Interviewer: What is the target, and where does the binder sit?

Designer: It is a protein from the fungal family Microascaceae, one of the membrane-associated proteins in eicosanoid and glutathione metabolism. The site is a largely hydrophobic, helical surface, and an 84-residue minibinder lays its sheet across it.

Interviewer: The target sequence is: MSSIALQIPQEYGYVILSGALTVLVGFWHGARVGPFRKRAGVPYPYLYASAEQTAAAKSQNEKDALYLFNCAQRGHGNFLEGHTSFLYLLLAAGLKYPVTSAALGAWWSFSRVLYAIGYTNVDKKNGTGRYIGSGQYISFLGLLGLTIKTGLDMVNA

The starting binder is: SEDEELKEIAEKLEEKADFVYTFKFKDGPNGEKIDITTFIVPKDGEQFPAAFVDIDNGEDEDLFLIAANEEALDKVLEFLEEND

How should I read the results?

Designer: All structures and outcomes here are computed, not measured, and real binding may differ. Each step alters the binder and is compared with the baseline, the best design so far.

Interviewer: Take A50V. The binder's Ala50, in strand 3, only grazes the target's Leu141. Is the variant worth synthesizing for tighter binding?

Designer: Likely yes: predicted binding improves, so it becomes the baseline. Val50 still only grazes Leu141, and the binder's Glu32 loses a hydrogen bond to the target's Tyr97, so the contacts don't explain the gain. Valine's preference for strands may help.

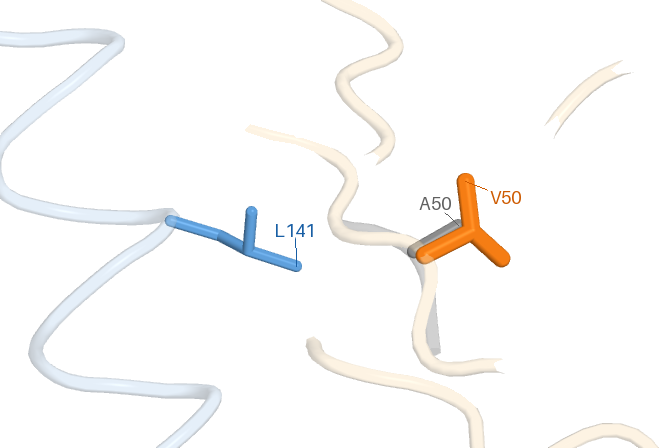
A50V beside the target's Leu141, with the old side chain gray, the new one orange and target residues blue. Only one of the repeated predictions is pictured each time, with dashes for its possible hydrogen bonds; a bond that most other predictions lack is treated as absent in the text.

Interviewer: How does F23D/E32I/Q47R look? Phe23, in strand 1, rests against the target's Leu104, Trp107 and Ile138, Glu32 meets its Tyr97, and Gln47 brushes its Tyr131.

Designer: Very poor; predicted binding deteriorates sharply, and the baseline stays. The binder has no reliable placement. Burying aspartate in a hydrophobic patch is a plausible cause, though the other substitutions could contribute.

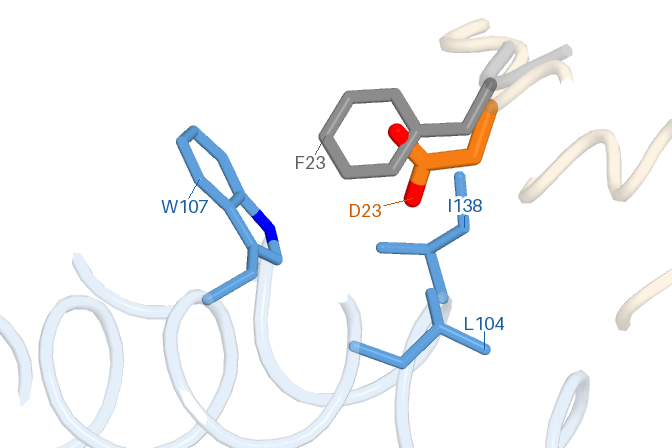
F23D, overlaid on the earlier pose, with the target's Leu104, Trp107 and Ile138.

Interviewer: How does F23H alone, at that same patch, affect the bound state?

Designer: It is predicted to be destabilised, so Phe23 stays. His23 keeps only the target's Ile138, and the binder's Ile36 loses contact with that residue. A smaller, more polar ring probably covers this greasy surface less well.

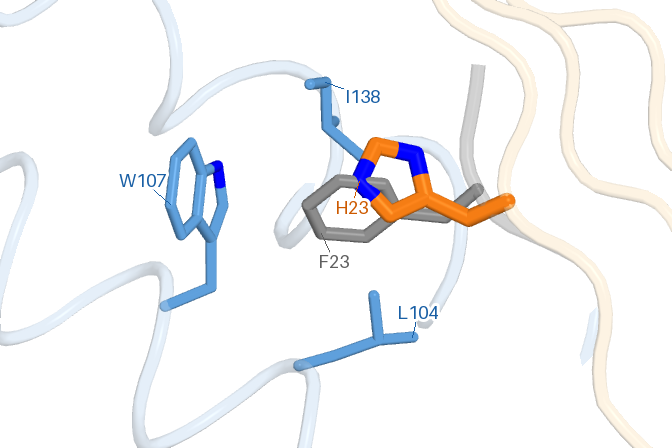
F23H with the target's Leu104, Trp107 and Ile138.

Interviewer: Next door, Thr22 has only a glancing contact with the target's Ile138. Is T22V worth making?

Designer: Probably not; predicted binding looks unchanged, and it isn't kept. Val22 is just as peripheral. The binder's Tyr21, Glu32 and Ile40 pick up contacts, but with no apparent benefit.

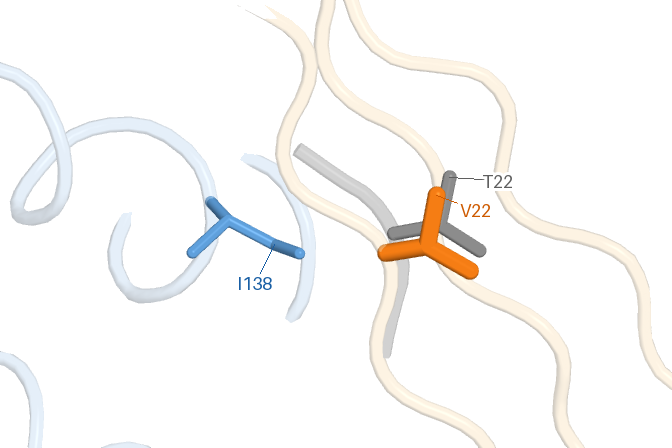
T22V near the target's Ile138.

Interviewer: How does F23M/T38F look? Phe23 covers the target's Leu104, Trp107 and Ile138, while Thr38, in strand 2, lies against its Tyr137 and Ile138.

Designer: Promising: binding is expected to improve, and this is the new baseline. Met23 holds Trp107 and Ile138 but gives up Leu104, and Phe38 keeps both of threonine's partners. Methionine preserves hydrophobic character and phenylalanine offers more nonpolar surface, which may suit the patch, but neither can take the credit alone.

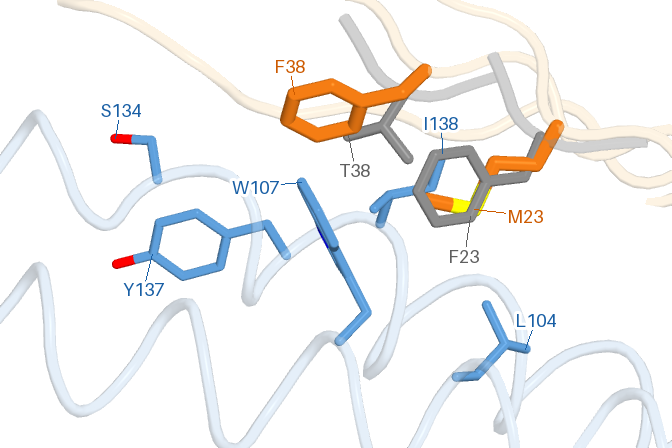
F23M/T38F with the target's Leu104, Trp107, Ser134, Tyr137 and Ile138.

Interviewer: Gln47, in strand 3, now has no lasting contact with the target. What does Q47M do to the bound state?

Designer: It is essentially unaltered in the prediction, so Gln47 stays. Met47 doesn't engage the target either, which probably explains the indifference, although the binder's Glu32 regains its hydrogen bond to the target's Tyr97.

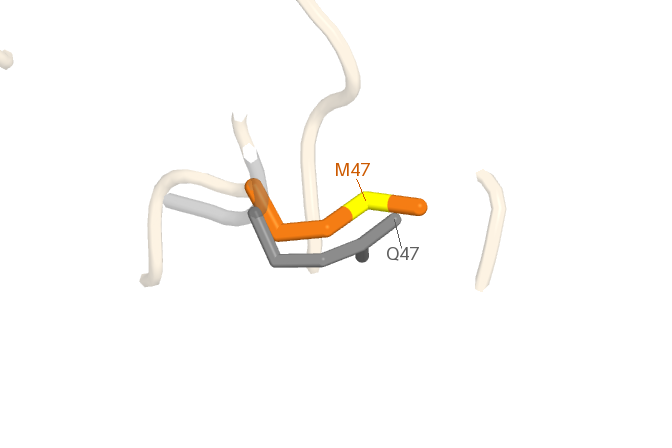
Q47M, with no target residue close enough to draw.

Interviewer: Would you synthesize F25K/F38V/A67M? Phe25, in strand 1, sits on the target's Thr100 and Leu104, Phe38 on its Tyr137 and Ile138, and Ala67 skims its Leu141.

Designer: No, it is predicted to bind worse, and we keep the baseline. Lys25 retains only Thr100, Val38 keeps both partners, and Met67 doesn't engage. The binder's Met23 loses Trp107 and Ile138, and its Ile36 loses Leu104. New hydrogen bonds from its Tyr21 don't compensate. I suspect the lysine and the smaller valine loosen the hydrophobic cluster, but their effects can't be separated.

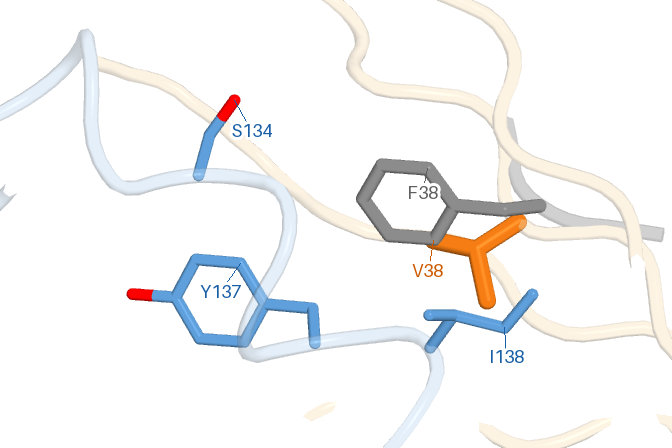
F38V with the target's Ser134, Tyr137 and Ile138.

Interviewer: How about F19M/P42L/V53I? Phe19 and Pro42 make no persistent target contact, and Val53, in strand 3, lightly touches the target's Leu141, Gly142 and Gly145.

Designer: Poor; modelled binding deteriorates, so these are dropped. Met19 and Leu42 remain off the interface. Ile53 settles onto both glycines, but the binder's Phe25 loses the target's Leu104, and its Phe64 loses Ile148. The extra bulk may prop the sheet away, or the other substitutions may disturb the fold.

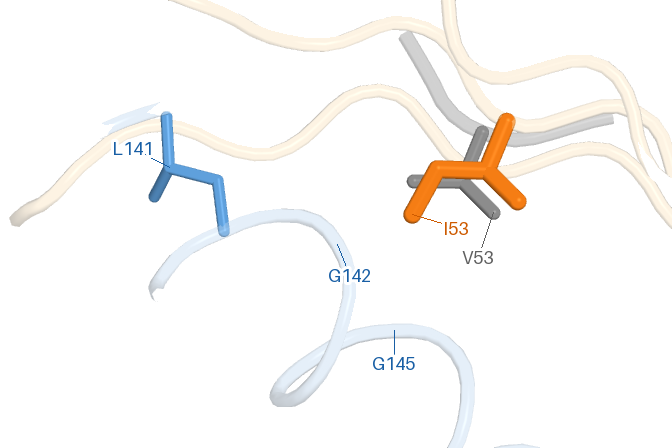
V53I with the target's Leu141, Gly142 and Gly145.

Interviewer: The binder's Glu11 in helix 1, Asn30 in a loop and Phe52 in strand 3 all lack stable target contacts. How would you characterise E11K/N30D/F52Y?

Designer: The computed bound state is about as stable as before, so the baseline stands. None of the new residues engages the target. The binder's Glu32 gains a salt bridge to the target's Lys96 and a hydrogen bond to Tyr97, but these edge interactions seem to add little.

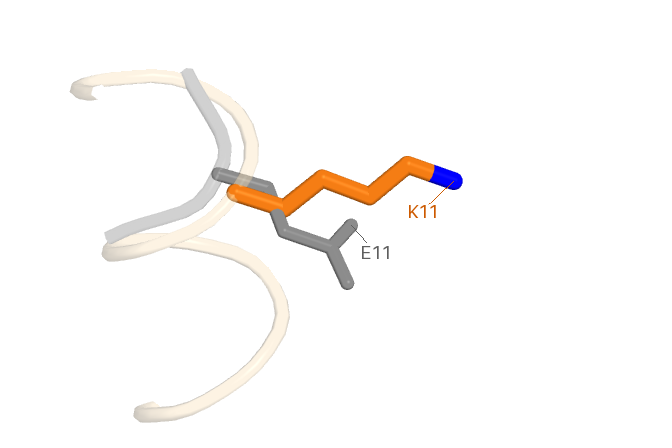
E11K on the binder, with no target residue near enough to show.

Interviewer: Is E32K/I66D worth making? Glu32, in strand 2, leans on the target's Tyr97, and Ile66, in strand 4, on its Leu141 and Leu144.

Designer: No, predicted binding is far worse, and it is discarded. The pose shifts, Lys32 disengages, and Asp66 ends up grazing the target's Trp107 and Phe110. The binder's Phe25, Ile34 and Phe64 each lose a partner. Aspartate is probably costly against leucines, and Lys32 might also be repelled by the target's Lys96.

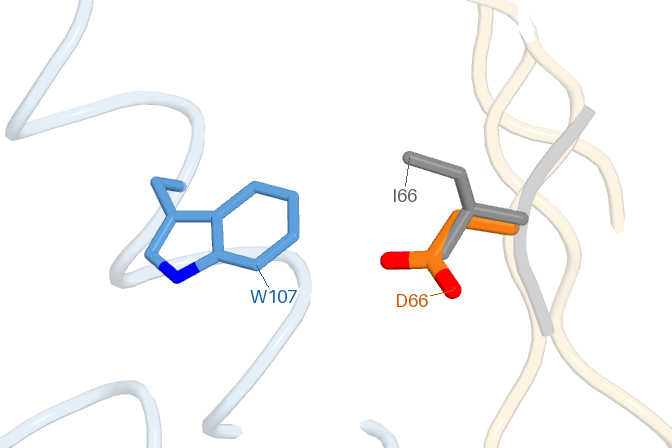
I66D near the target's Trp107, with the old binder overlaid on the new pose.

Interviewer: How does E14G/F38I/A68L look? Glu14, in helix 1, is off the interface, Phe38 contacts the target's Tyr137 and Ile138, and Ala68, in a loop, just reaches its Leu141.

Designer: Promising: predicted binding improves, and all three enter the baseline. Gly14 makes no contact, Ile38 keeps both partners, and Leu68 nestles against the target's Tyr137, Phe140 and Leu141. Extending the hydrophobic interface is the likeliest explanation, though nothing isolates the leucine's contribution.

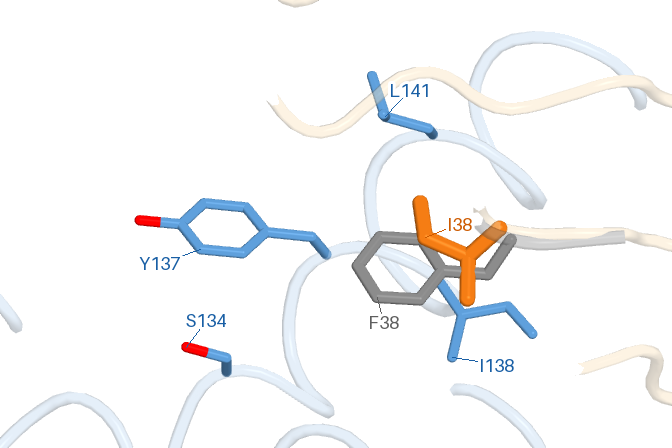
F38I with the target's Ser134, Tyr137, Ile138 and Leu141.

Interviewer: What does I55Y/F64K/I66M do to the bound state? Ile55, in strand 3, meets the target's Leu146 and Lys149. In strand 4, Phe64 meets its Ile148 and Lys149, and Ile66 its Leu144.

Designer: It is strongly destabilised in the prediction, so none is kept. Tyr55 and Lys64 retain only Lys149, although Met66 spreads across Leu141, Leu144 and Gly145. The binder's Asp62 also stops packing against Lys149, and its Glu32 and Ile34 lose contacts. Giving up hydrophobic packing while placing lysine beside lysine probably hurts.

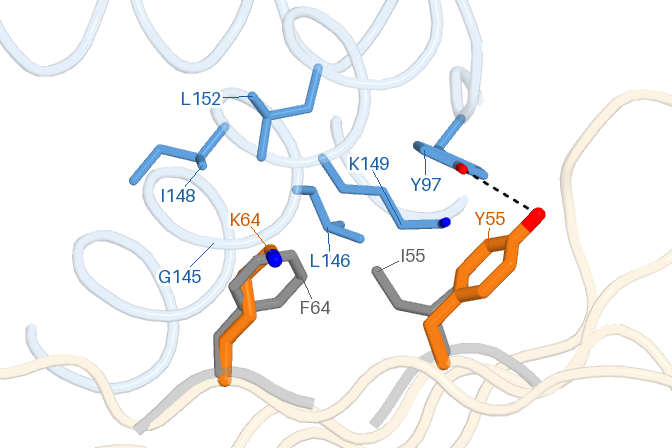
I55Y/F64K with target residues including Leu146, Ile148 and Lys149.

Interviewer: Should I synthesize I38Q/F64A/A67Y? Ile38 lies on the target's Tyr137 and Ile138, Phe64 on its Ile148 and Lys149, and Ala67 brushes its Leu141.

Designer: No, it is expected to bind worse, and the baseline holds. Gln38 keeps both partners and hydrogen-bonds to the target's backbone at Ser134, Tyr137 and Ile138, but Ala64 and Tyr67 don't engage. Packing elsewhere is reshuffled, with the binder's Leu68 losing Tyr137. The new bonds may not repay the cost of burying a polar group and removing the phenylalanine ring.

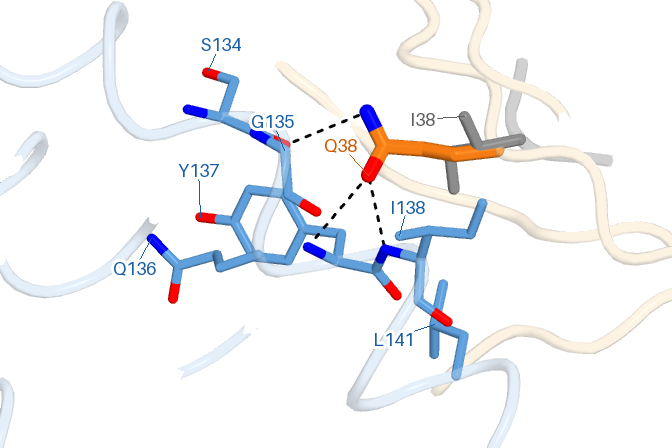
I38Q with target residues including Ser134, Tyr137 and Ile138.

Interviewer: Ile36, in strand 2, fits among the target's Leu104, Ile138 and Gly142. How does I36R look?

Designer: Very poor; predicted binding falls steeply, so Ile36 stays. No dependable pose emerges, and this single substitution is responsible. A long, charged side chain probably finds neither room nor a compensating charge in that nonpolar hollow.

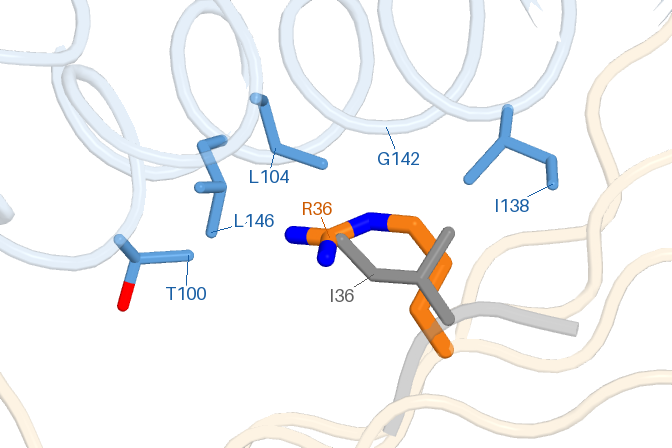
I36R with the target's Thr100, Leu104, Ile138, Gly142 and Leu146.

Interviewer: Gly28, in a loop, sits just within reach of the target's Lys96 and Tyr97. What is the impact of G28Y on the bound state?

Designer: The prediction is destabilisation, so Gly28 remains. Tyr28 reaches the target's Glu11, and the binder's Ile55 gains Tyr97. However, the binder's Asp27, Pro29 and Glu32 lose packing against the target's Val99, Lys96 and Tyr97, respectively. The loop may need glycine's small size or flexibility to seat its neighbours.

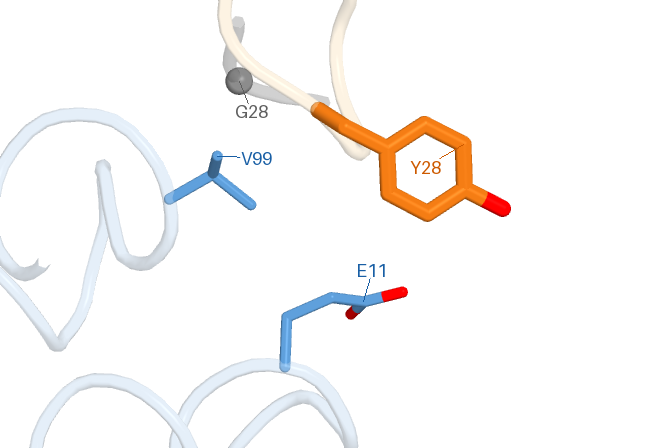
G28Y with the target's Glu11 and Val99, the old binder overlaid on the new pose.

Interviewer: Is I38A worth making, given that Ile38 touches the target's Tyr137 and Ile138?

Designer: No, predicted binding is worse, and Ile38 stays. Ala38 keeps only Ile138, and new contacts from the binder's Tyr21 to the target's Trp107 and Ser134 don't make up for it. Alanine is probably too short to span both residues.

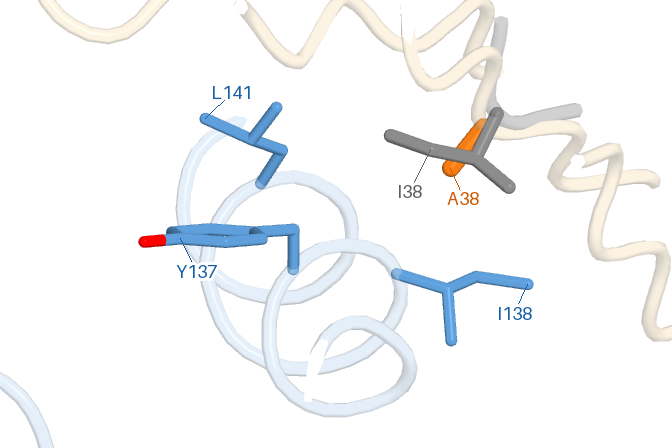
I38A with the target's Tyr137, Ile138 and Leu141.

Interviewer: Which design is best overall?

Designer: The one carrying E14G/F23M/T38I/A50V/A68L. Its predicted binding is far better than the starting binder's, and its interface is modelled confidently.

Its sequence is: SEDEELKEIAEKLGEKADFVYTMKFKDGPNGEKIDITIFIVPKDGEQFPVAFVDIDNGEDEDLFLIALNEEALDKVLEFLEEND

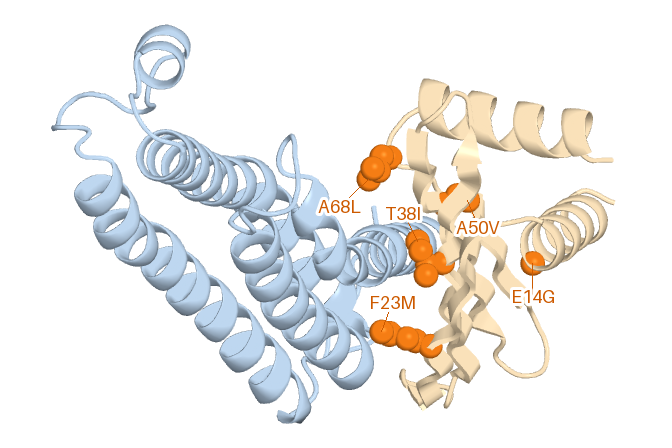
The final complex, with the target pale blue, the binder pale orange and side chains that differ from the start as orange spheres.

Interviewer: So what does this target want from a binder?

Designer: The predictions favor a continuous hydrophobic face. At its centre, the binder's Ile36 fits against the target's Leu104, Ile138 and Gly142, flanked by Met23 on Trp107 and Phe25 on Thr100 and Leu104. Position 38 suits a substantial nonpolar side chain spanning the target's Tyr137 and Ile138, and Leu68 extends coverage to its Phe140 and Leu141. The binder's Ile34, Ile55, Phe64 and Ile66 continue that face over the target's Leu144, Leu146 and Ile148. Valine is preferred to alanine at binder position 50, for reasons the contacts leave open.

Polar groups fit at the edges, where the binder's Asp27 hydrogen-bonds to the target's Val99 and Thr100, and its Asp62 forms a salt bridge with Lys149. The predictions argue against charge at binder position 36, histidine at 23, alanine at 38 and tyrosine at 28. Less certainly, since those substitutions come in groups, they also argue against charges at 23, 25, 64 and 66. Extra hydrogen bonds do not appear to compensate for lost hydrophobic packing.